# Shaping a minibinder for HI_1250

The target was the uncharacterized protein HI_1250 from *Haemophilus influenzae*.

Target sequence: MFNLKREHFRDDYLYRFYQYGDTHSKIPSNLYKVLARKLDMISASENINDLRSPPANHLELLEPKENKIYSIRVNKQYCLIFKYENNEVNNLYLDPHSYNL

Starting binder sequence: SEKEKKEELERKRKMSVGVLKRLLELLDIFEERIKEGKFPEMKFRTEIVIENIEEKLEEYKKAGYLTEKDYKELKNEFEEKKKRYEELVKKKEQ

The predicted pose of the binder on its target:
């Protein structure tokens, strides 16, 4: 398992939501269920390919590919963004990404 | 190969137990936060986790990712924690 810890998160508020269930103004309440499940899915994974399921994750290696930054979809507005290198997830954050809107 | 299939099943079993153990740990964390006075805020989050555990227990059992022993142990631990949560909520809402 990747077993997410504080050091794997960019932002403290996302770690606190993941670990302690704290709310924060940057997390819309309608996102709580799907976000919690996506974070638990990442934490339980053993390698990046585990995140290709379910297909709704839309796992994507972002350009430029040498930076090893991945995105998974949370809903139509939000993604989780993280760096994946040496079988480790780092700099994980929640993005109100609108590139594909 | 049969060896590769057996190894993949064992990996899935290990992951499934790990997921459920993580979710059960969250129930302990949220219980402590309720006791510290973080209520009713923790009610919504705790009930999301409870629902997730219920769904995953049945999903993983049906998929063959939990042995009968692991299923029984995890379900018993869950039911105990869920019962404690329900009693704690009753106290807080009196």
């Amino acid at each position: 398992m990747f077993n997410l810890k504080r050091e794997h998160f960019r932002d403290d508020y996302l770690y606190r939501f993941y670990q302690y269930g704290d709310t924060h103004s940057k997390i819309p309440s309608n996102l709580y269920k799907v976000l919690a499940r996506k974070l638990d899915m990442i934490s339980a994974s053993e390698n990046i390919n585990d995140l290709r399921s379910p297909p709704a994750n839309h796992l994507e290696l972002l350009e430029p590919k040498e930076n090893k930054i991945y995105s998974i979809r949370v809903n139509k507005q939000y993604c989780l963004i993280f760096k994946y290198e040496n079988n480790e997830v780092n700099n994980l954050y929640l993005d109100p990404h609108s590139y594909n809107l | 190969s049969e060896k590769e299939k057996k190894e993949e099943l064992e990996r899935k079993r290990k992951m499934s137990v790990g997921v459920l153990k993580r979710l059960l740990e969250l129930l302990d964390i949220f219980e402590e936060r309720i006791k510290e006075g973080k209520f009713p805020e923790m009610k919504f989050r705790t009930e999301i986790v409870i629902e997730n555990i219920e769904e995953k227990l049945e999903e993983y059992k049906k998929a063959g990712y939990l042995t009968e022993k692991d299923y029984k142990e995890l379900k018993n631990e869950f039911e105990e924690k869920k019962k404690r949560y329900e009693e704690l909520v009753k106290k807080k809402e009196q």

All structures and outcomes described here came from computation, and none from experiment.

## The contacts near target Asp40 and Met41

Round 1 put leucine in place of Lys56, in the binder's second helix. Our model suggested that this left recognition of the target about the same. The lysine had no steady partner, whereas leucine rested against target Met41. Other contacts both formed and lapsed, and the starting design remained the running best.

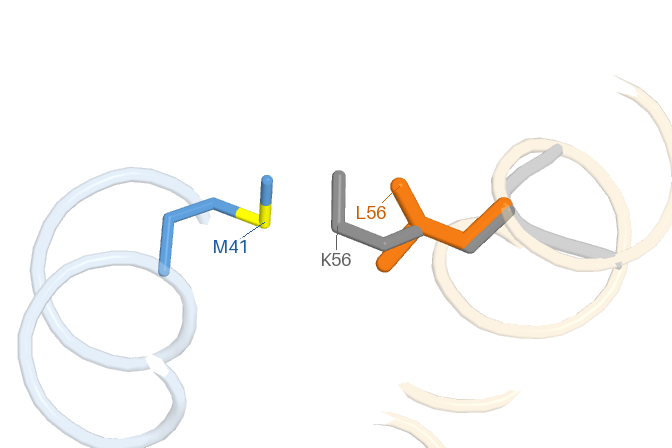
Leucine in place of binder Lys56 near target Met41, with the old side chain overlaid in gray, the new one orange and the target residue blue. In every panel, a dashed line is a polar contact in that particular model; a bond that most other predictions lack is treated as absent in the text.

Round 2 put tyrosine in place of Leu23, in the binder's first helix. Predicted binding by this variant resembled that of the running best. Leucine had only grazed target Asp40, and the larger ring lay against it, but the fuller contact brought no evident benefit. The edit was not kept.

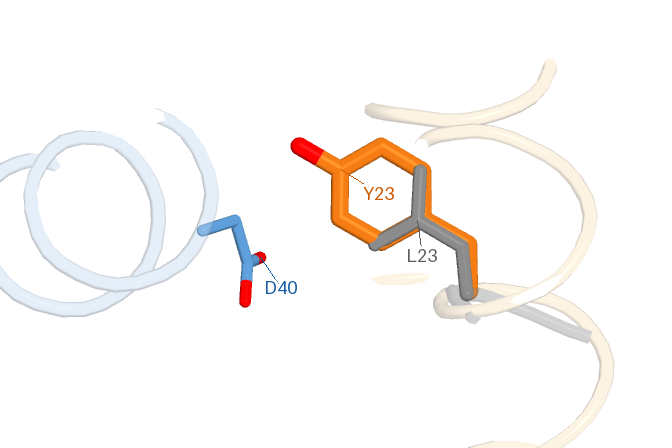
Tyrosine in place of binder Leu23, beside target Asp40.

Round 3 combined alanine in place of Leu23 with leucine in place of Lys56. Basically, the pair pushed predicted binding upward, and both edits were carried forward. Binder Ala23 only brushed target Asp40, while Leu56 now leaned on target Arg37. Binder Met15 and Val19 also met target Met41, and binder Arg22 settled against target Asp40. Since Leu56 alone had been neutral, alanine apparently mattered, at least in this pairing, perhaps by letting the first helix sit closer.

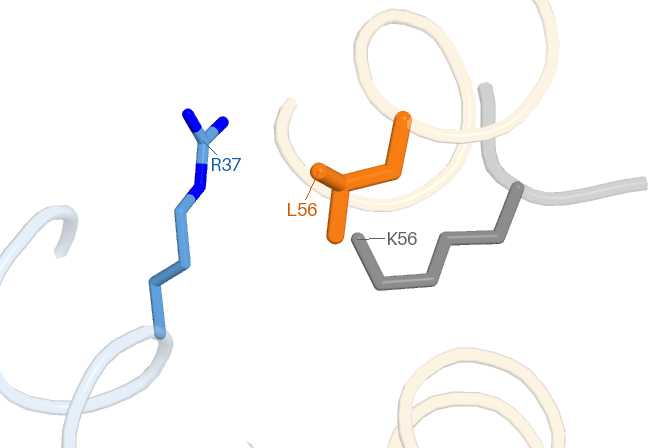
Leucine in place of binder Lys56, beside target Arg37.

## The edge at target Asp50 and Ser53

Round 4 put glutamine in place of Arg11 and glutamate in place of Lys91. Relative to the running best, the pair was predicted to be detrimental to binding, and it was dropped. In the binder's first helix, Gln11 still reached target Asp50, but a hydrogen bond replaced the salt bridge. Position 91, in the third helix, had no steady contact with either side chain. Losing the charge pair was a plausible cause, although the edits were not separated.

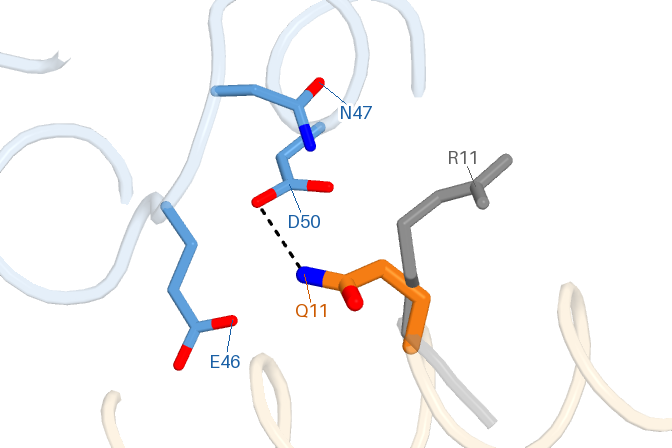
Glutamine in place of binder Arg11, with target Glu46, Asn47 and Asp50.

Round 5 put leucine in place of Lys12. Our model suggested that this hindered recognition of the target, so lysine stayed. Leucine made fuller contact with target Ser53, but binder Met15 left target Met41, and binder Arg22 and Arg45 lost hydrogen bonds to target Tyr18 and Phe17, respectively. A gain at the edge may have disturbed more useful contacts farther in.

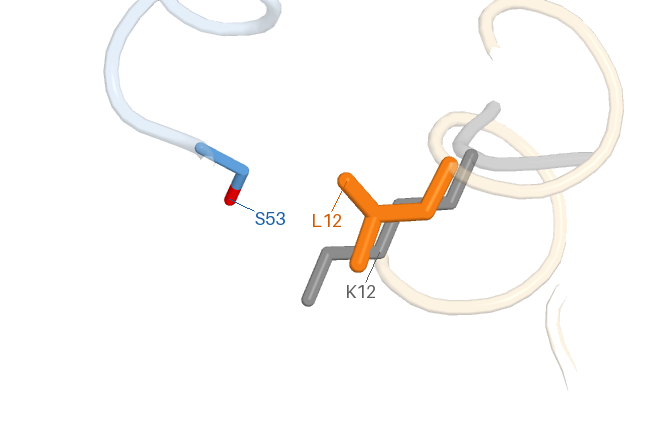
Leucine in place of binder Lys12, beside target Ser53.

## The second helix and the binder's amino terminus

Round 6 put methionine in place of Ile48. Predicted binding by this variant surpassed that of the running best, and it took over. Isoleucine had touched target Tyr32 and Lys33, whereas methionine engaged only Tyr32, and binder Arg45 lost its hydrogen bond to the backbone of target Phe17. A flexible methionine can fit well against an aromatic ring, but the contacts alone did not explain the gain.

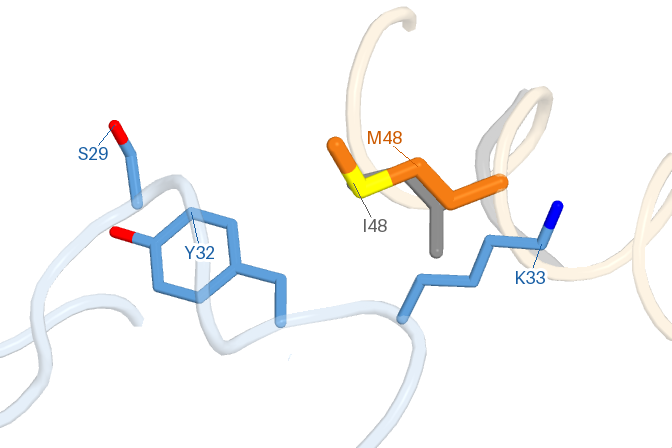
Methionine in place of binder Ile48, with target Ser29, Tyr32 and Lys33.

Round 7 put glutamate in place of Lys5. In essence, this charge reversal pushed computed binding downward, and it was discarded. Neither side chain had a steady partner on the target. Elsewhere, binder Asn52 lost a hydrogen bond to the backbone of target Lys33, while binder Arg11 gained a salt bridge to target Asp50. These mixed changes offered no clear explanation.

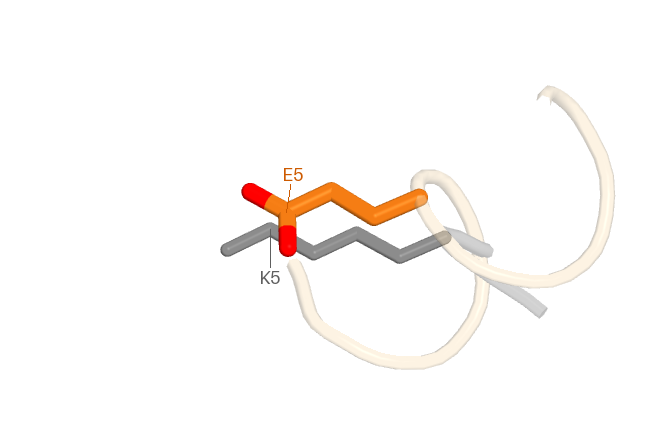
Glutamate in place of binder Lys5, with no target residue near enough to draw.

Round 8 put glutamine in place of Arg45. The edit was predicted to be highly beneficial for binding, and it entered the running best. Arginine had lain against target Phe17 and Tyr32 while hydrogen bonding to the backbone of target Gly21. Glutamine kept that bond and nestled against the glycine instead of the rings. A shorter, neutral side chain may have satisfied the backbone without the cost of partly burying a charge.

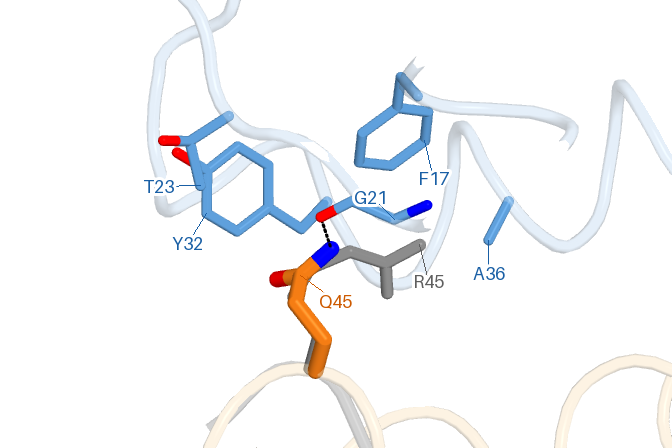
Glutamine in place of binder Arg45, among target Phe17, Gly21, Thr23, Tyr32 and Ala36.

## The target helix from Tyr32 to Asp40

Round 9 put lysine in place of Leu26, glutamate in place of Lys38, isoleucine in place of Met48 and methionine in place of Asn52. Our model suggested that together they enhanced recognition of the target, and all were carried forward.

Binder Lys26 formed a salt bridge with target Asp40, which leucine had scarcely reached. Binder Met52 gave up asparagine's hydrogen bonds and stretched across target Lys33, Ala36 and Arg37, whose hydrocarbon portions can accommodate a nonpolar neighbor. The restored Ile48 touched target Tyr32 and Lys33, while Glu38, in a binder loop, had no lasting contact. The new charge pair and nonpolar contact were plausible contributors, but no single edit could be credited.

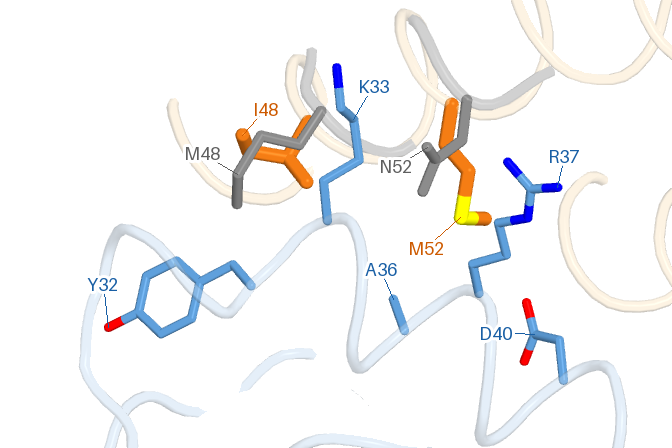
Methionine in place of binder Asn52 and isoleucine in place of Met48, with target Tyr32, Lys33, Ala36, Arg37 and Asp40.

## The surface around target Tyr20 and Gly21

Round 10 put glutamine in place of Phe30, in the binder's first helix. Predicted binding by this variant trailed far behind that of the running best, so phenylalanine stayed. Its ring had covered target Tyr20 and Gly21, which glutamine only skimmed. Binder Arg33 also lost its hydrogen bond to the backbone of target Tyr20, and binder Gln45 sat less snugly. Glycine leaves its backbone exposed, and a broad, flat ring probably suited that surface better than an amide.

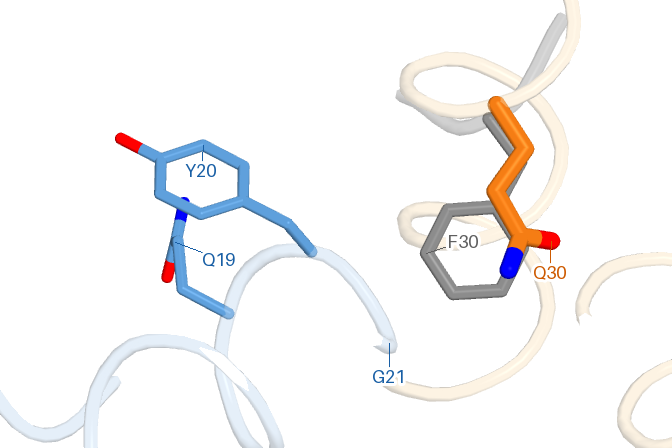
Glutamine in place of binder Phe30, with target Gln19, Tyr20 and Gly21.

Round 11 put tyrosine in place of Phe30 and glutamate in place of Ile48. Basically, the pair moved predicted binding neither way, and the running best stood. Tyrosine preserved the contact with target Tyr20 and Gly21, consistent with a preference for an aromatic ring. Glutamate made only glancing contact with target Tyr32 and Lys33. Both edits may have been tolerated, or their effects may have cancelled.

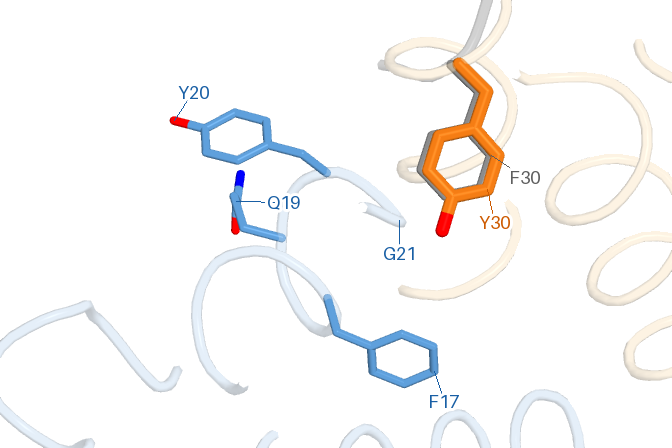
Tyrosine in place of binder Phe30, with target Phe17, Gln19, Tyr20 and Gly21.

## The binding face of the first and second helices

Round 12 put glutamine in place of Val19, leucine in place of Lys26, arginine in place of Gln45 and threonine in place of Glu77. The set was predicted to be strongly detrimental to binding and was not kept. Binder Gln19 gained a hydrogen bond to the backbone of target Arg37 but lost valine's contact with target Met41. Binder Leu26 forfeited the salt bridge to target Asp40, and Arg45 left target Gly21 to lie against target Phe17 and Tyr32. Binder position 77 still had no steady partner. The result agreed with the preference for glutamine in round 8, though the other edits could have shared the blame.

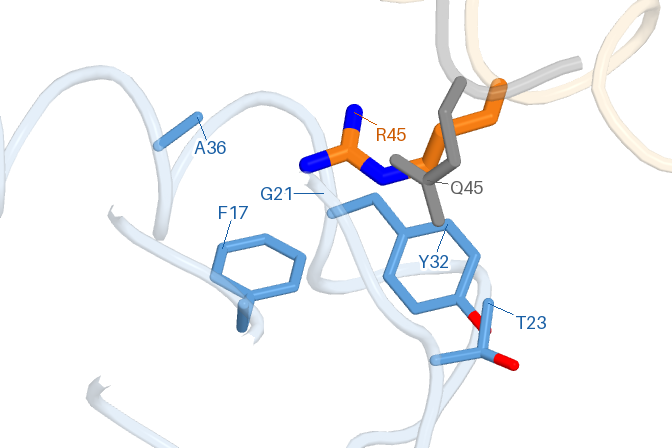
Arginine in place of binder Gln45, among target Phe17, Gly21, Thr23, Tyr32 and Ala36.

Round 13 put leucine in place of Glu51 and tryptophan in place of Met52. Our model suggested that the pair greatly hindered recognition of the target, and it was rejected. Glutamate had formed a salt bridge with target Lys33, whereas leucine found no steady partner. Tryptophan touched target Lys33, Arg37 and Asp40 but no longer Ala36, and binder Arg22 lost its hold on target Tyr18. The missing charge, the bulky ring or both may have unsettled the interface.

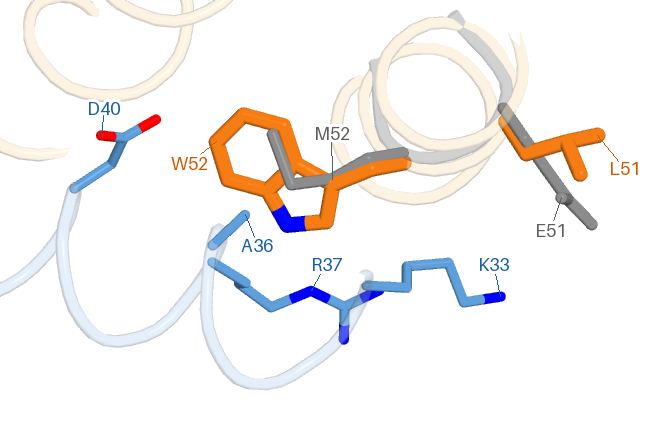
Tryptophan in place of binder Met52 and leucine in place of Glu51, with target Lys33, Ala36, Arg37 and Asp40.

Round 14 put serine in place of Ile29. Predicted binding by this variant fell far below that of the running best, and isoleucine stayed. It had only brushed target Gln19 and Tyr20, and serine lost even that. Binder Met15 also left target Met41, and binder Arg22 lost a hydrogen bond to target Gln19. So light a direct contact hardly explained the drop; isoleucine may have supported the first helix better than the small, polar serine.

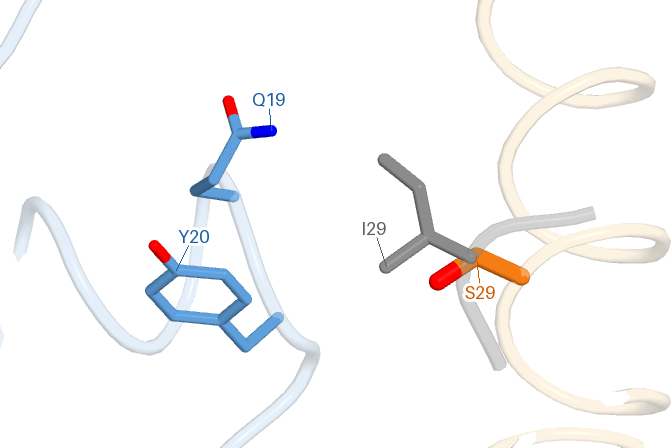
Serine in place of binder Ile29, near target Gln19 and Tyr20.

## The interface as a whole

The design from round 9 was the best overall, with predicted binding far better than at the start. It differed from the starting binder by Ala23, Lys26, Glu38, Gln45, Met52 and Leu56.

Final binder sequence: SEKEKKEELERKRKMSVGVLKRALEKLDIFEERIKEGEFPEMKFQTEIVIEMIEELLEEYKKAGYLTEKDYKELKNEFEEKKKRYEELVKKKEQ

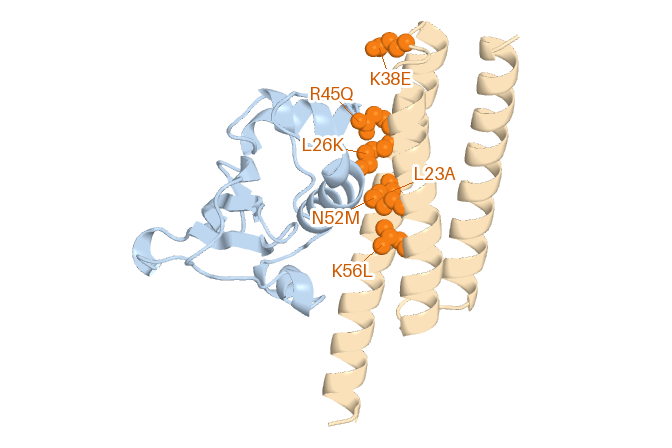
The final complex, with the target pale blue, the binder pale orange and side chains that differ from the start shown as orange spheres.

The predictions most clearly favored an aromatic ring at binder position 30, over target Tyr20 and Gly21, a neutral amide at 45 to bond with that glycine's backbone, and isoleucine over serine at 29. The preferred first helix also set nonpolar Met15 and Val19 against target Met41, Arg22 against target Tyr18 and Asp40, and Arg33 against target Asp22. The second helix offered Phe44 and a nonpolar residue at 48 to target Tyr32, and glutamates at 51, 55 and 59 to target Lys33 and Arg37.

Combined edits supported, less directly, a small residue at binder position 23 alongside leucine at 56, a positive charge at 26, and flexible methionine at 52. The predictions argued against glutamine at 30, arginine at 45, leucine at 12, glutamate at 5, and removing the charge at 51 while enlarging 52.